Target, a DUF2622 domain-containing protein from Morganellaceae: MSEYLVRVEIYDASIEDYEFLHNAMSGIGMYKSLHIQGLDLKALPDGTYFGASLLTAIALRDRVLAISRPLSSDEPSIFVAQVSDWASCLHSLN

Starting antibody Fv, heavy and light chains: VH: QVQLVQSGAEVKKPGASVKVSCKASGYTFTDDFIHWVRQAPGQGLEWMGYIDPYTGNTKYAQNFQDRVTMTRDTSISTAYMELSRLRSDDTAVYYCARGSDSGTGFAESYWGQGTTVTVSS VL: DIVMSQSPSSLSASVGDRVTITCKSSQSITLEYLGKNVLAWYQQKPGKSPKLLIYWADKLESGVPDRFSGSGSGTDFTLTISSLQPEDFATYYCQQSFNLWTFGQGTKLEIK

This is the structural model for those sequences.
Amino acid sequence: MSEYLVRVEIYDASIEDYEFLHNAMSGIGMYKSLHIQGLDLKALPDGTYFGASLLTAIALRDRVLAISRPLSSDEPSIFVAQVSDWASCLHSLN
Amino acid sequence: QVQLVQSGAEVKKPGASVKVSCKASGYTFTDDFIHWVRQAPGQGLEWMGYIDPYTGNTKYAQNFQDRVTMTRDTSISTAYMELSRLRSDDTAVYYCARGSDSGTGFAESYWGQGTTVTVSS
Amino acid sequence: DIVMSQSPSSLSASVGDRVTITCKSSQSITLEYLGKNVLAWYQQKPGKSPKLLIYWADKLESGVPDRFSGSGSGTDFTLTISSLQPEDFATYYCQQSFNLWTFGQGTKLEIK
Repeated sequence: MSEYLVRVEIYDASIEDYEFLHNAMSGIGMYKSLHIQGLDLKALPDGTYFGASLLTAIALRDRVLAISRPLSSDEPSIFVAQVSDWASCLHSLN
Repeated sequence: QVQLVQSGAEVKKPGASVKVSCKASGYTFTDDFIHWVRQAPGQGLEWMGYIDPYTGNTKYAQNFQDRVTMTRDTSISTAYMELSRLRSDDTAVYYCARGSDSGTGFAESYWGQGTTVTVSS
Repeated sequence: DIVMSQSPSSLSASVGDRVTITCKSSQSITLEYLGKNVLAWYQQKPGKSPKLLIYWADKLESGVPDRFSGSGSGTDFTLTISSLQPEDFATYYCQQSFNLWTFGQGTKLEIK
């Protein structure tokens, strides 16, 4: 399996649309938070998700497009990257 | 309701090949992986490999890499496992299983009924 | 490959007993940045295909009775049946899916 960072931008979306997006993304294993050093949760930037998947980057992008397209007034902007190394300055969800 | 229906029992001679089918229904076939797992009489479960029906990409367990081929036909929502150069110790029940990518922790949430393959002289 | 070792290989228990089965992996199966352990438990009755009980080490699959529970992290995992029922006579397997897929050797549970 591979670890992925996914950035999704949707347009003219309501608060309810973003909640739907977050829930649907978690359903495909893409989460808006990270565990860093045990149980502490850190928030990823808005529209950013991290997770593990067996899918290729192309297949994962297609899943994200299917989720996000109905929520957006224009074609969603999607970027999927397989991650081998990363660093962060993130806020706690506490 | 999710179902995986496998082809019927097979009797083969050593050196032959067998191709087991697995027809999926009750979900979008290309959304999840199809795993193949076998179980020899009185033994535990042995993972053989998977196919991603969306891309056709496969991953095989090392022990089977030179003898197994996994394929699918998305037009009929069917996965196939072919094992070649059969030996008597390939006698087993062969299962297909739907493996969720991430929603159920990459676990095999739904299993076919199994296909008995008997290899004897 | 990650080796999964189950204990015990078999046990006998009475209806109503609390049963514990353990599973140990040869290396950690935790996705550290997700806080998730990639371990599943399956039940298999004679002549039947396996049935998923637990995923993510501690999440109960839909339709599975809540007398089943999973716990553990890293390398050490436990399946617990809080009050054994007659229909729980089966073989139980743990499985890791952190790197490829490997099953434990199984634990045969017999009802006295």

The site centred on the target strand from Phe50 to Ser53 and the following loop residues Leu54 and Leu55. The heavy chain covered this loop and reached the helix bearing target Ala59 and Arg63, while light CDR-L1 lay against the strand and target Met1, Tyr31, His35 and Trp86. Residues are numbered sequentially along each chain.

All structures and binding effects were computed rather than measured. Each design was made from, and compared with, the best one so far, called the template.

## Design 1: light Phe98 to Trp

With light Phe98 to Trp in CDR-L3, the design ranked far worse. Phe98 had only grazed target Met1, and the variant could not be placed reliably. The larger ring may have lacked room.

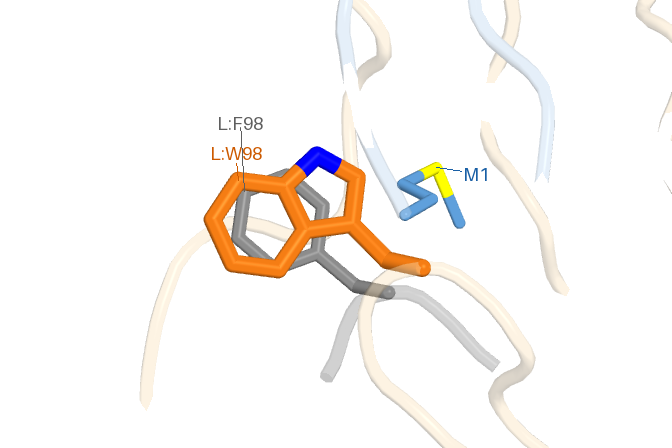
Light Phe98 to Trp overlaid on the template pose near target Met1, with the old side chain gray, the new one orange and the target blue. Each close-up shows one of several predicted models, with close polar atoms joined by dashes; a bond that most other predictions lack is treated as absent in the text.

## Design 2: light Leu34 to Tyr

The design carrying light Leu34 to Tyr in CDR-L1 was predicted to bind much more weakly. Leucine had rested on target Phe50 and Gly51, a surface that may suit a compact aliphatic group better than a phenol. No dependable binding geometry emerged for the variant.

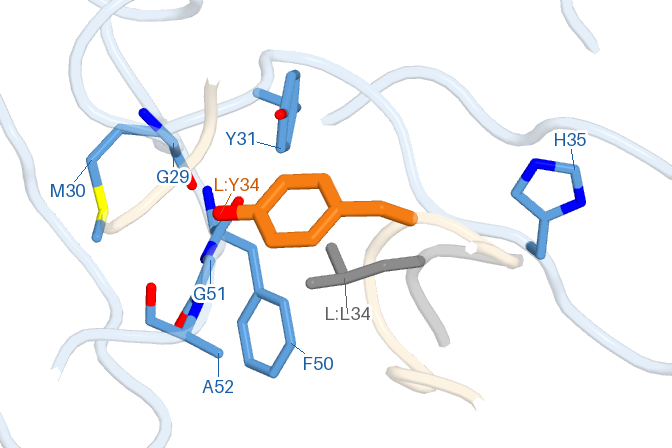
Light Leu34 to Tyr overlaid on the template pose, with target Tyr31, Phe50 and Gly51.

## Design 3: heavy Asp32 to Glu

The predicted effect of heavy Asp32 to Glu in CDR-H1 was negative. Aspartate had made marginal contact with target Arg63, and the variant's placement was uncertain. Since charge was conserved, the added length was the likelier cause.

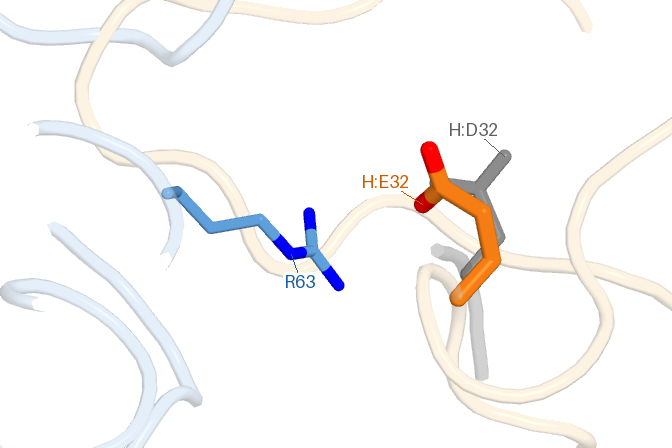
Heavy Asp32 to Glu overlaid on the template pose beside target Arg63.

## Design 4: heavy Ser109 to Asp

Heavy Ser109 to Asp in CDR-H3 gave a design expected to be a stronger binder. Neither residue touched the target consistently, so the contacts did not explain the gain. The replacement was carried forward in the new template.

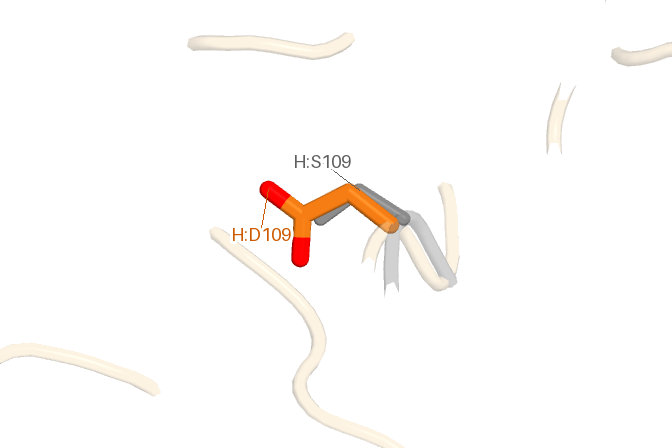
Heavy Ser109 to Asp, with no target residue near enough to be drawn.

## Design 5: light Glu32 to Arg

Light Glu32 to Arg in CDR-L1 left the ranking about the same. Glutamate had brushed target His35, whereas arginine lay against target Trp86 and hydrogen-bonded to its backbone. Light Tyr33 also gained contacts, but losses at heavy Tyr54, Ser102 and Phe106 may have offset these. The template was kept.

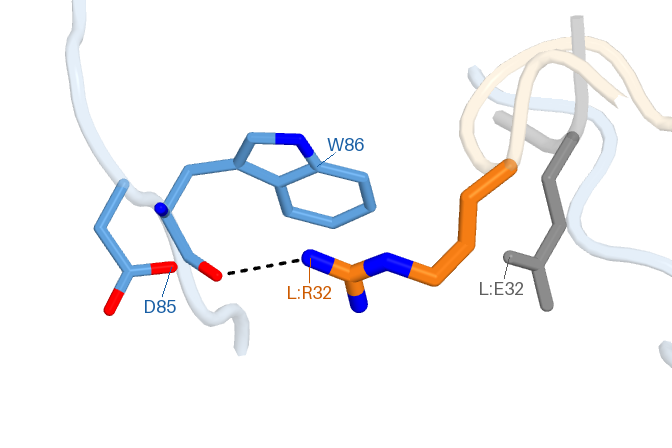
Light Glu32 to Arg with target Asp85 and Trp86.

## Design 6: heavy Asp31 to Trp and Asp101 to Val

Together, heavy Asp31 to Trp in CDR-H1 and heavy Asp101 to Val in CDR-H3 had a roughly neutral predicted effect. Trp31 kept the backbone hydrogen bond to target Arg63 and added packing on target Arg63 and Ala66. Val101 gave up the aspartate's contacts with target Ser53, but met target Leu55 and still bonded to the target Leu54 backbone through its own. Neither replacement was retained.

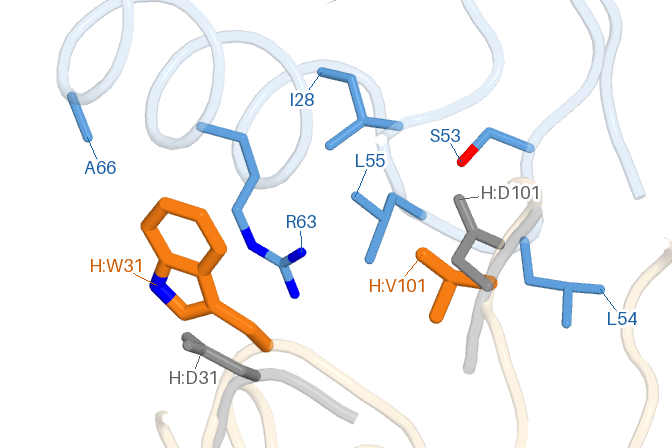
Heavy Asp101 to Val and Asp31 to Trp with target Ser53, Leu54, Leu55, Arg63 and Ala66.

## Design 7: heavy Asp32 to Val and light Ser97 to Val

With heavy Asp32 to Val in CDR-H1 and light Ser97 to Val in CDR-L3, the modelled interface deteriorated. Heavy position 32 lost its faint contact with target Arg63, while light position 97 still grazed target Met1. Heavy Asp101 lost its hydrogen bonds to target Ser53 and Leu54, a plausible cause that could not be assigned to either replacement.

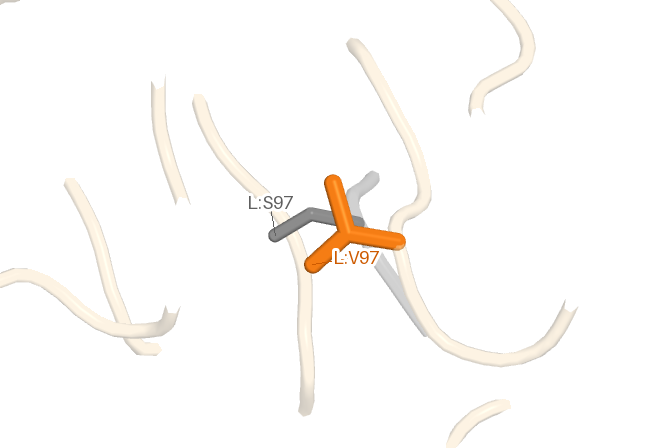
Light Ser97 to Val, with no target residue close enough to appear.

## Design 8: light Leu31 to Asp

Light Leu31 to Asp in CDR-L1 was expected to yield a much weaker binder. Leucine had packed against target Met1, and the variant had no trustworthy pose. A short, charged side chain was probably a poor partner for the nonpolar methionine.

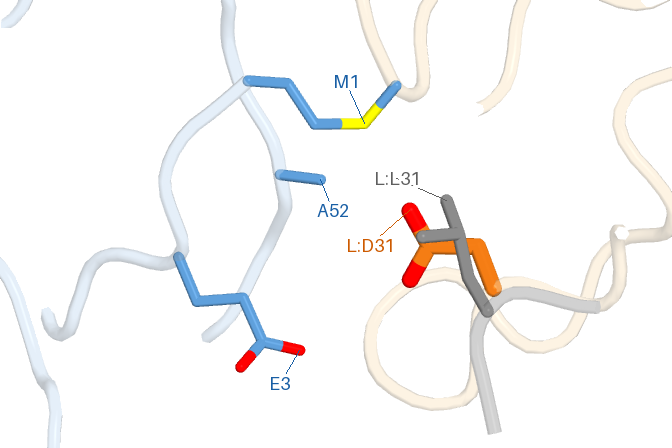
Light Leu31 to Asp overlaid on the template pose, with target Met1, Glu3 and Ala52.

## Design 9: heavy Tyr54 to Leu and Asp101 to Leu

The combination of heavy Tyr54 to Leu in CDR-H2 and heavy Asp101 to Leu ranked worse. Heavy position 54 exchanged packing on target Ala59 and a hydrogen bond to target Asp62 for packing on target Arg63. Heavy Leu101 only skimmed target Ile28 and Arg63, without the bonds to target Ser53 and Leu54. The pose shifted, and a new salt bridge from heavy Asp52 to target Arg63 apparently did not compensate.

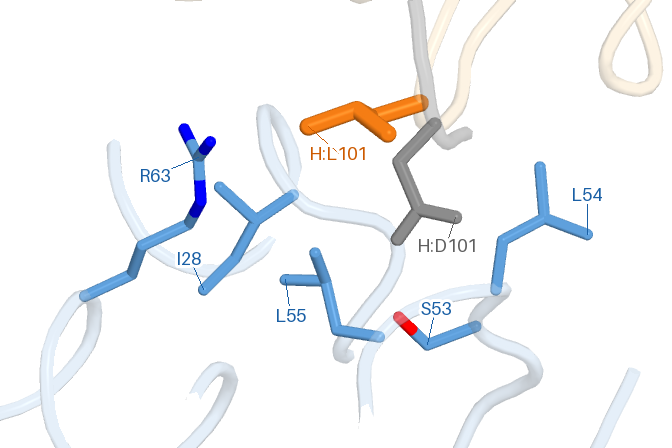
Heavy Asp101 to Leu with target Ile28, Ser53, Leu54 and Arg63.

## Design 10: heavy Asp31 to Glu and light Tyr33 to Phe

The design with heavy Asp31 to Glu and, in CDR-L1, light Tyr33 to Phe was predicted to bind about as tightly as the template. Their respective backbone bonds to target Arg63 and His35 survived. The phenyl ring extended its packing from target Phe50 and Trp86 to Glu3, Gly51 and Ala52, but light Leu34 and Lys36 lost contacts. The template was unchanged.

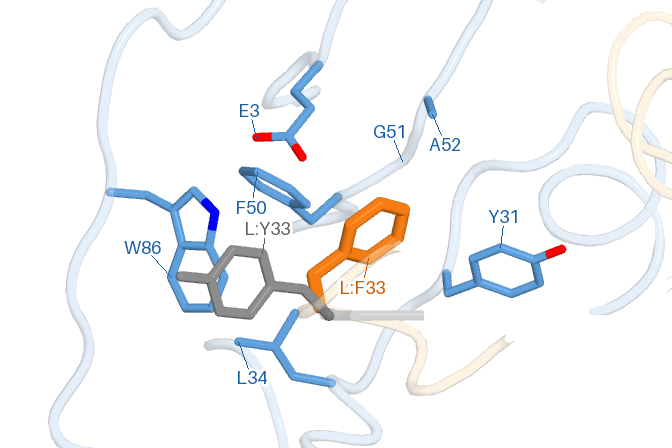
Light Tyr33 to Phe with target Glu3, Phe50, Gly51, Ala52 and Trp86.

## Design 11: heavy Gly103 to Tyr and light Leu34 to Tyr

Pairing heavy Gly103 to Tyr in CDR-H3 with light Leu34 to Tyr had a strongly negative predicted effect. Heavy position 103 scarcely met target Gly27 before or after. Light Tyr34 hydrogen-bonded to the target Gly51 backbone but lost the leucine's packing on target Phe50 and Ala52. This design alone could not separate the two effects.

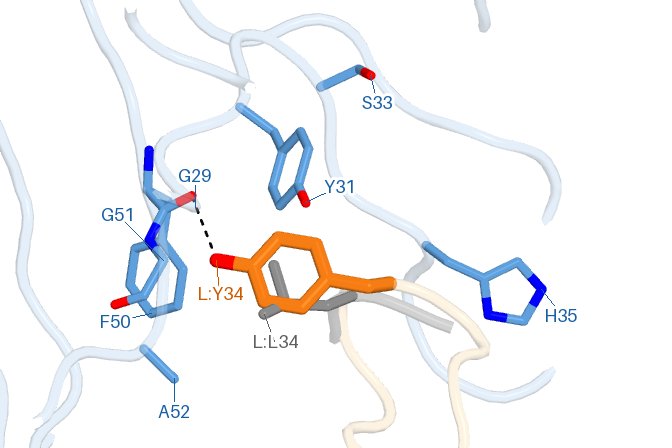
Light Leu34 to Tyr with target Tyr31, Phe50, Gly51 and Ala52.

## Design 12: heavy Asp101 to Leu

With heavy Asp101 to Leu alone, the modelled interface deteriorated sharply. Leucine packed on target Ile28 instead of bonding to target Ser53 and Leu54, and heavy Tyr54 lost its hold on the target helix. Valine had been tolerated in the paired design 6, where a bond to the target Leu54 backbone persisted, so losing that bond may have mattered more than losing the charge.

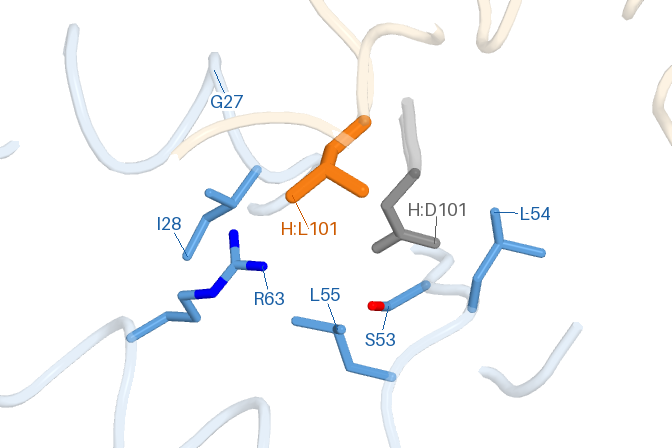
Heavy Asp101 to Leu among target Ile28, Ser53, Leu54 and Leu55.

## Design 13: heavy Asp31 to Arg

Heavy Asp31 to Arg ranked about level with the template and was not adopted. The hydrogen bond to target Arg63 persisted. It came from the antibody backbone, which probably explained why Trp, Glu and Arg all appeared tolerable here.

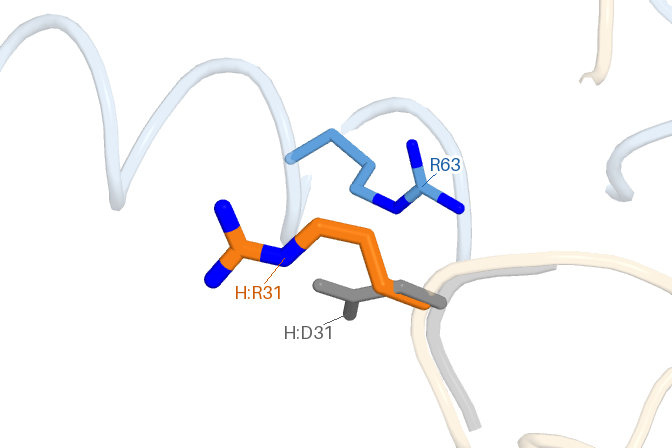
Heavy Asp31 to Arg beside target Arg63.

## Design 14: light Leu34 to Tyr

With light Leu34 to Tyr alone, now on the heavy Asp109 template, the design was predicted to bind more weakly. Tyrosine gained a hydrogen bond to the target Ala52 backbone but lost target Phe50, while heavy Phe106 left target Ser53 and light Lys36 left target Tyr31. The new bond seemingly did not repay the disturbed packing. The steeper fall in design 11 suggested that heavy Tyr103 had added a cost there.

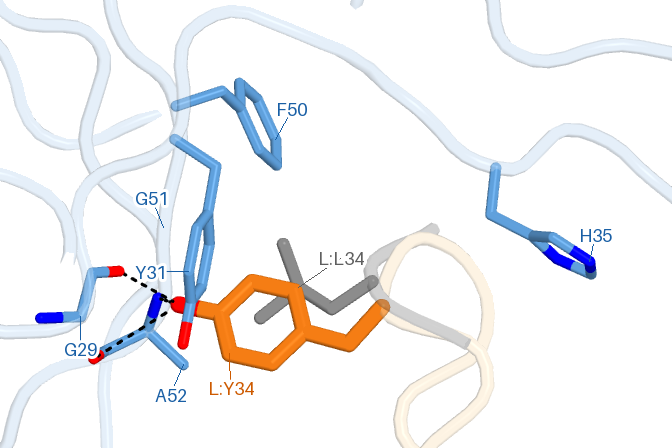
Light Leu34 to Tyr with target Tyr31, His35, Phe50 and Ala52.

## Design 15: light Trp101 to Lys

The modelled interface improved with light Trp101 to Lys in CDR-L3. Tryptophan had packed on target Leu54, whereas lysine made no lasting target contact. Heavy Tyr50 now met target Leu54, heavy Asn57 reached target Thr56 and heavy Tyr54 packed on target Asp62, although light Leu34 lost target Phe50 and Gly51. Removing the bulky ring may have let CDR-H2 settle closer. This design became the template.

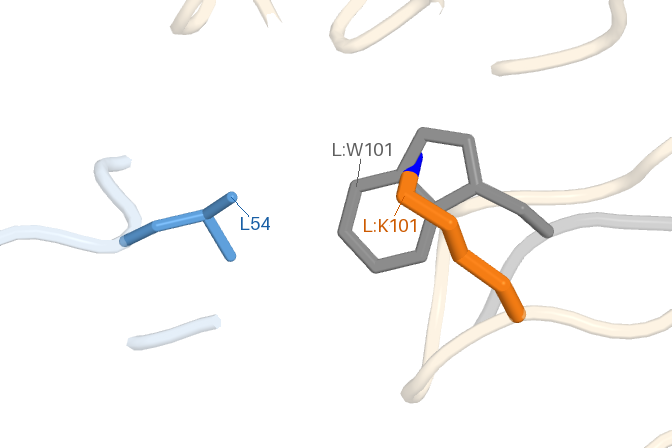
Light Trp101 to Lys near target Leu54.

## Design 16: heavy Phe106 to Tyr

Heavy Phe106 to Tyr in CDR-H3 ranked far worse. Phenylalanine had covered target Met1, Ala52, Ser53 and Leu54. Tyrosine bonded to the target Ala52 backbone but packed only on Met1 and Leu54, and light Leu31 also lost target Ala52. Accommodating the hydroxyl probably disrupted a close fit.

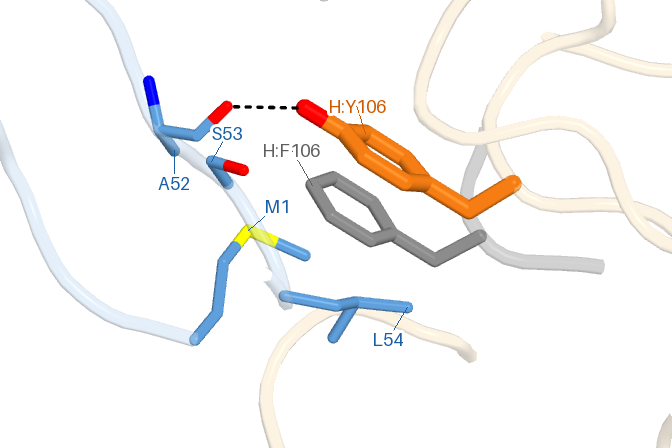
Heavy Phe106 to Tyr with target Met1, Ala52, Ser53 and Leu54.

## Design 17: heavy Tyr54 to Asp and light Glu32 to Arg

The design combining heavy Tyr54 to Asp with light Glu32 to Arg was predicted to bind more tightly and became the template. Heavy Asp54 gave up target Ala59 and Asp62 and just reached target Arg63, whose charge may favor an acid. Light Arg32 again engaged target Trp86, and light Phe98 gained packing on target Met1, though heavy Asp31 and Ser102 lost hydrogen bonds. Arginine alone had been neutral on an earlier template and this aspartate was never tested alone, so the gain belonged to the pair.

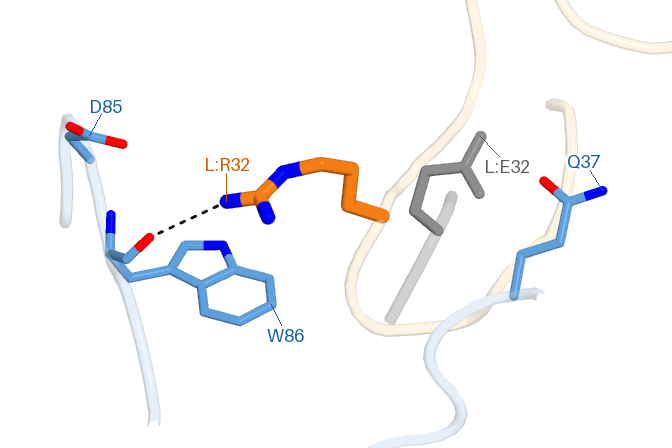
Light Glu32 to Arg with target Gln37, Asp85 and Trp86.

## Design 18: light Leu31 to Lys

The predicted effect of light Leu31 to Lys was strongly negative. Leucine had contacted target Met1 and Ala52, and the variant could not be positioned with confidence. Both charges had now fared badly here, pointing to a need for nonpolar packing.

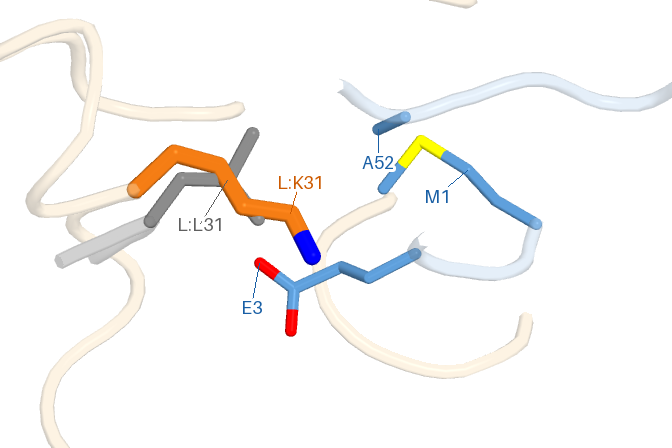
Light Leu31 to Lys overlaid on the template pose, with target Met1, Glu3 and Ala52.

## Final design and target preferences

Design 17 was best overall and ranked far better than the start. It carried heavy Tyr54 to Asp and Ser109 to Asp, with light Glu32 to Arg and Trp101 to Lys.

Final sequence: VH: QVQLVQSGAEVKKPGASVKVSCKASGYTFTDDFIHWVRQAPGQGLEWMGYIDPDTGNTKYAQNFQDRVTMTRDTSISTAYMELSRLRSDDTAVYYCARGSDSGTGFAEDYWGQGTTVTVSS VL: DIVMSQSPSSLSASVGDRVTITCKSSQSITLRYLGKNVLAWYQQKPGKSPKLLIYWADKLESGVPDRFSGSGSGTDFTLTISSLQPEDFATYYCQQSFNLKTFGQGTKLEIK

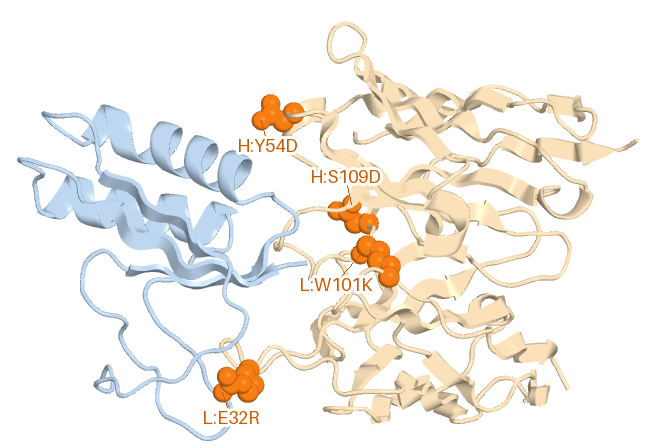
The final complex, with the target pale blue, the antibody pale orange and side chains that differ from the start as orange spheres.

The predictions favored closely fitting nonpolar residues around the target strand: heavy Phe106 and light Leu31 on target Met1 and Ala52, and light Leu34 on target Tyr31. Beside these, heavy Asp101 supplied hydrogen bonds to target Ser53 and the Leu54 backbone, while heavy Phe33, Tyr50 and Asn57, never varied, covered target Leu54 to Thr56. An aromatic ring at light position 33 spanned target Phe50 and Trp86.

They also favored Asp at heavy 109, Lys over Trp at light 101, and heavy Asp54 paired with light Arg32, whereas heavy 31 was permissive. They argued against charge at light 31, Leu at heavy 101, Trp at light 98 and lengthening heavy Asp32. Tyrosine was likewise disfavored at light 34 and heavy 106, where a new hydrogen bond came at the expense of packing.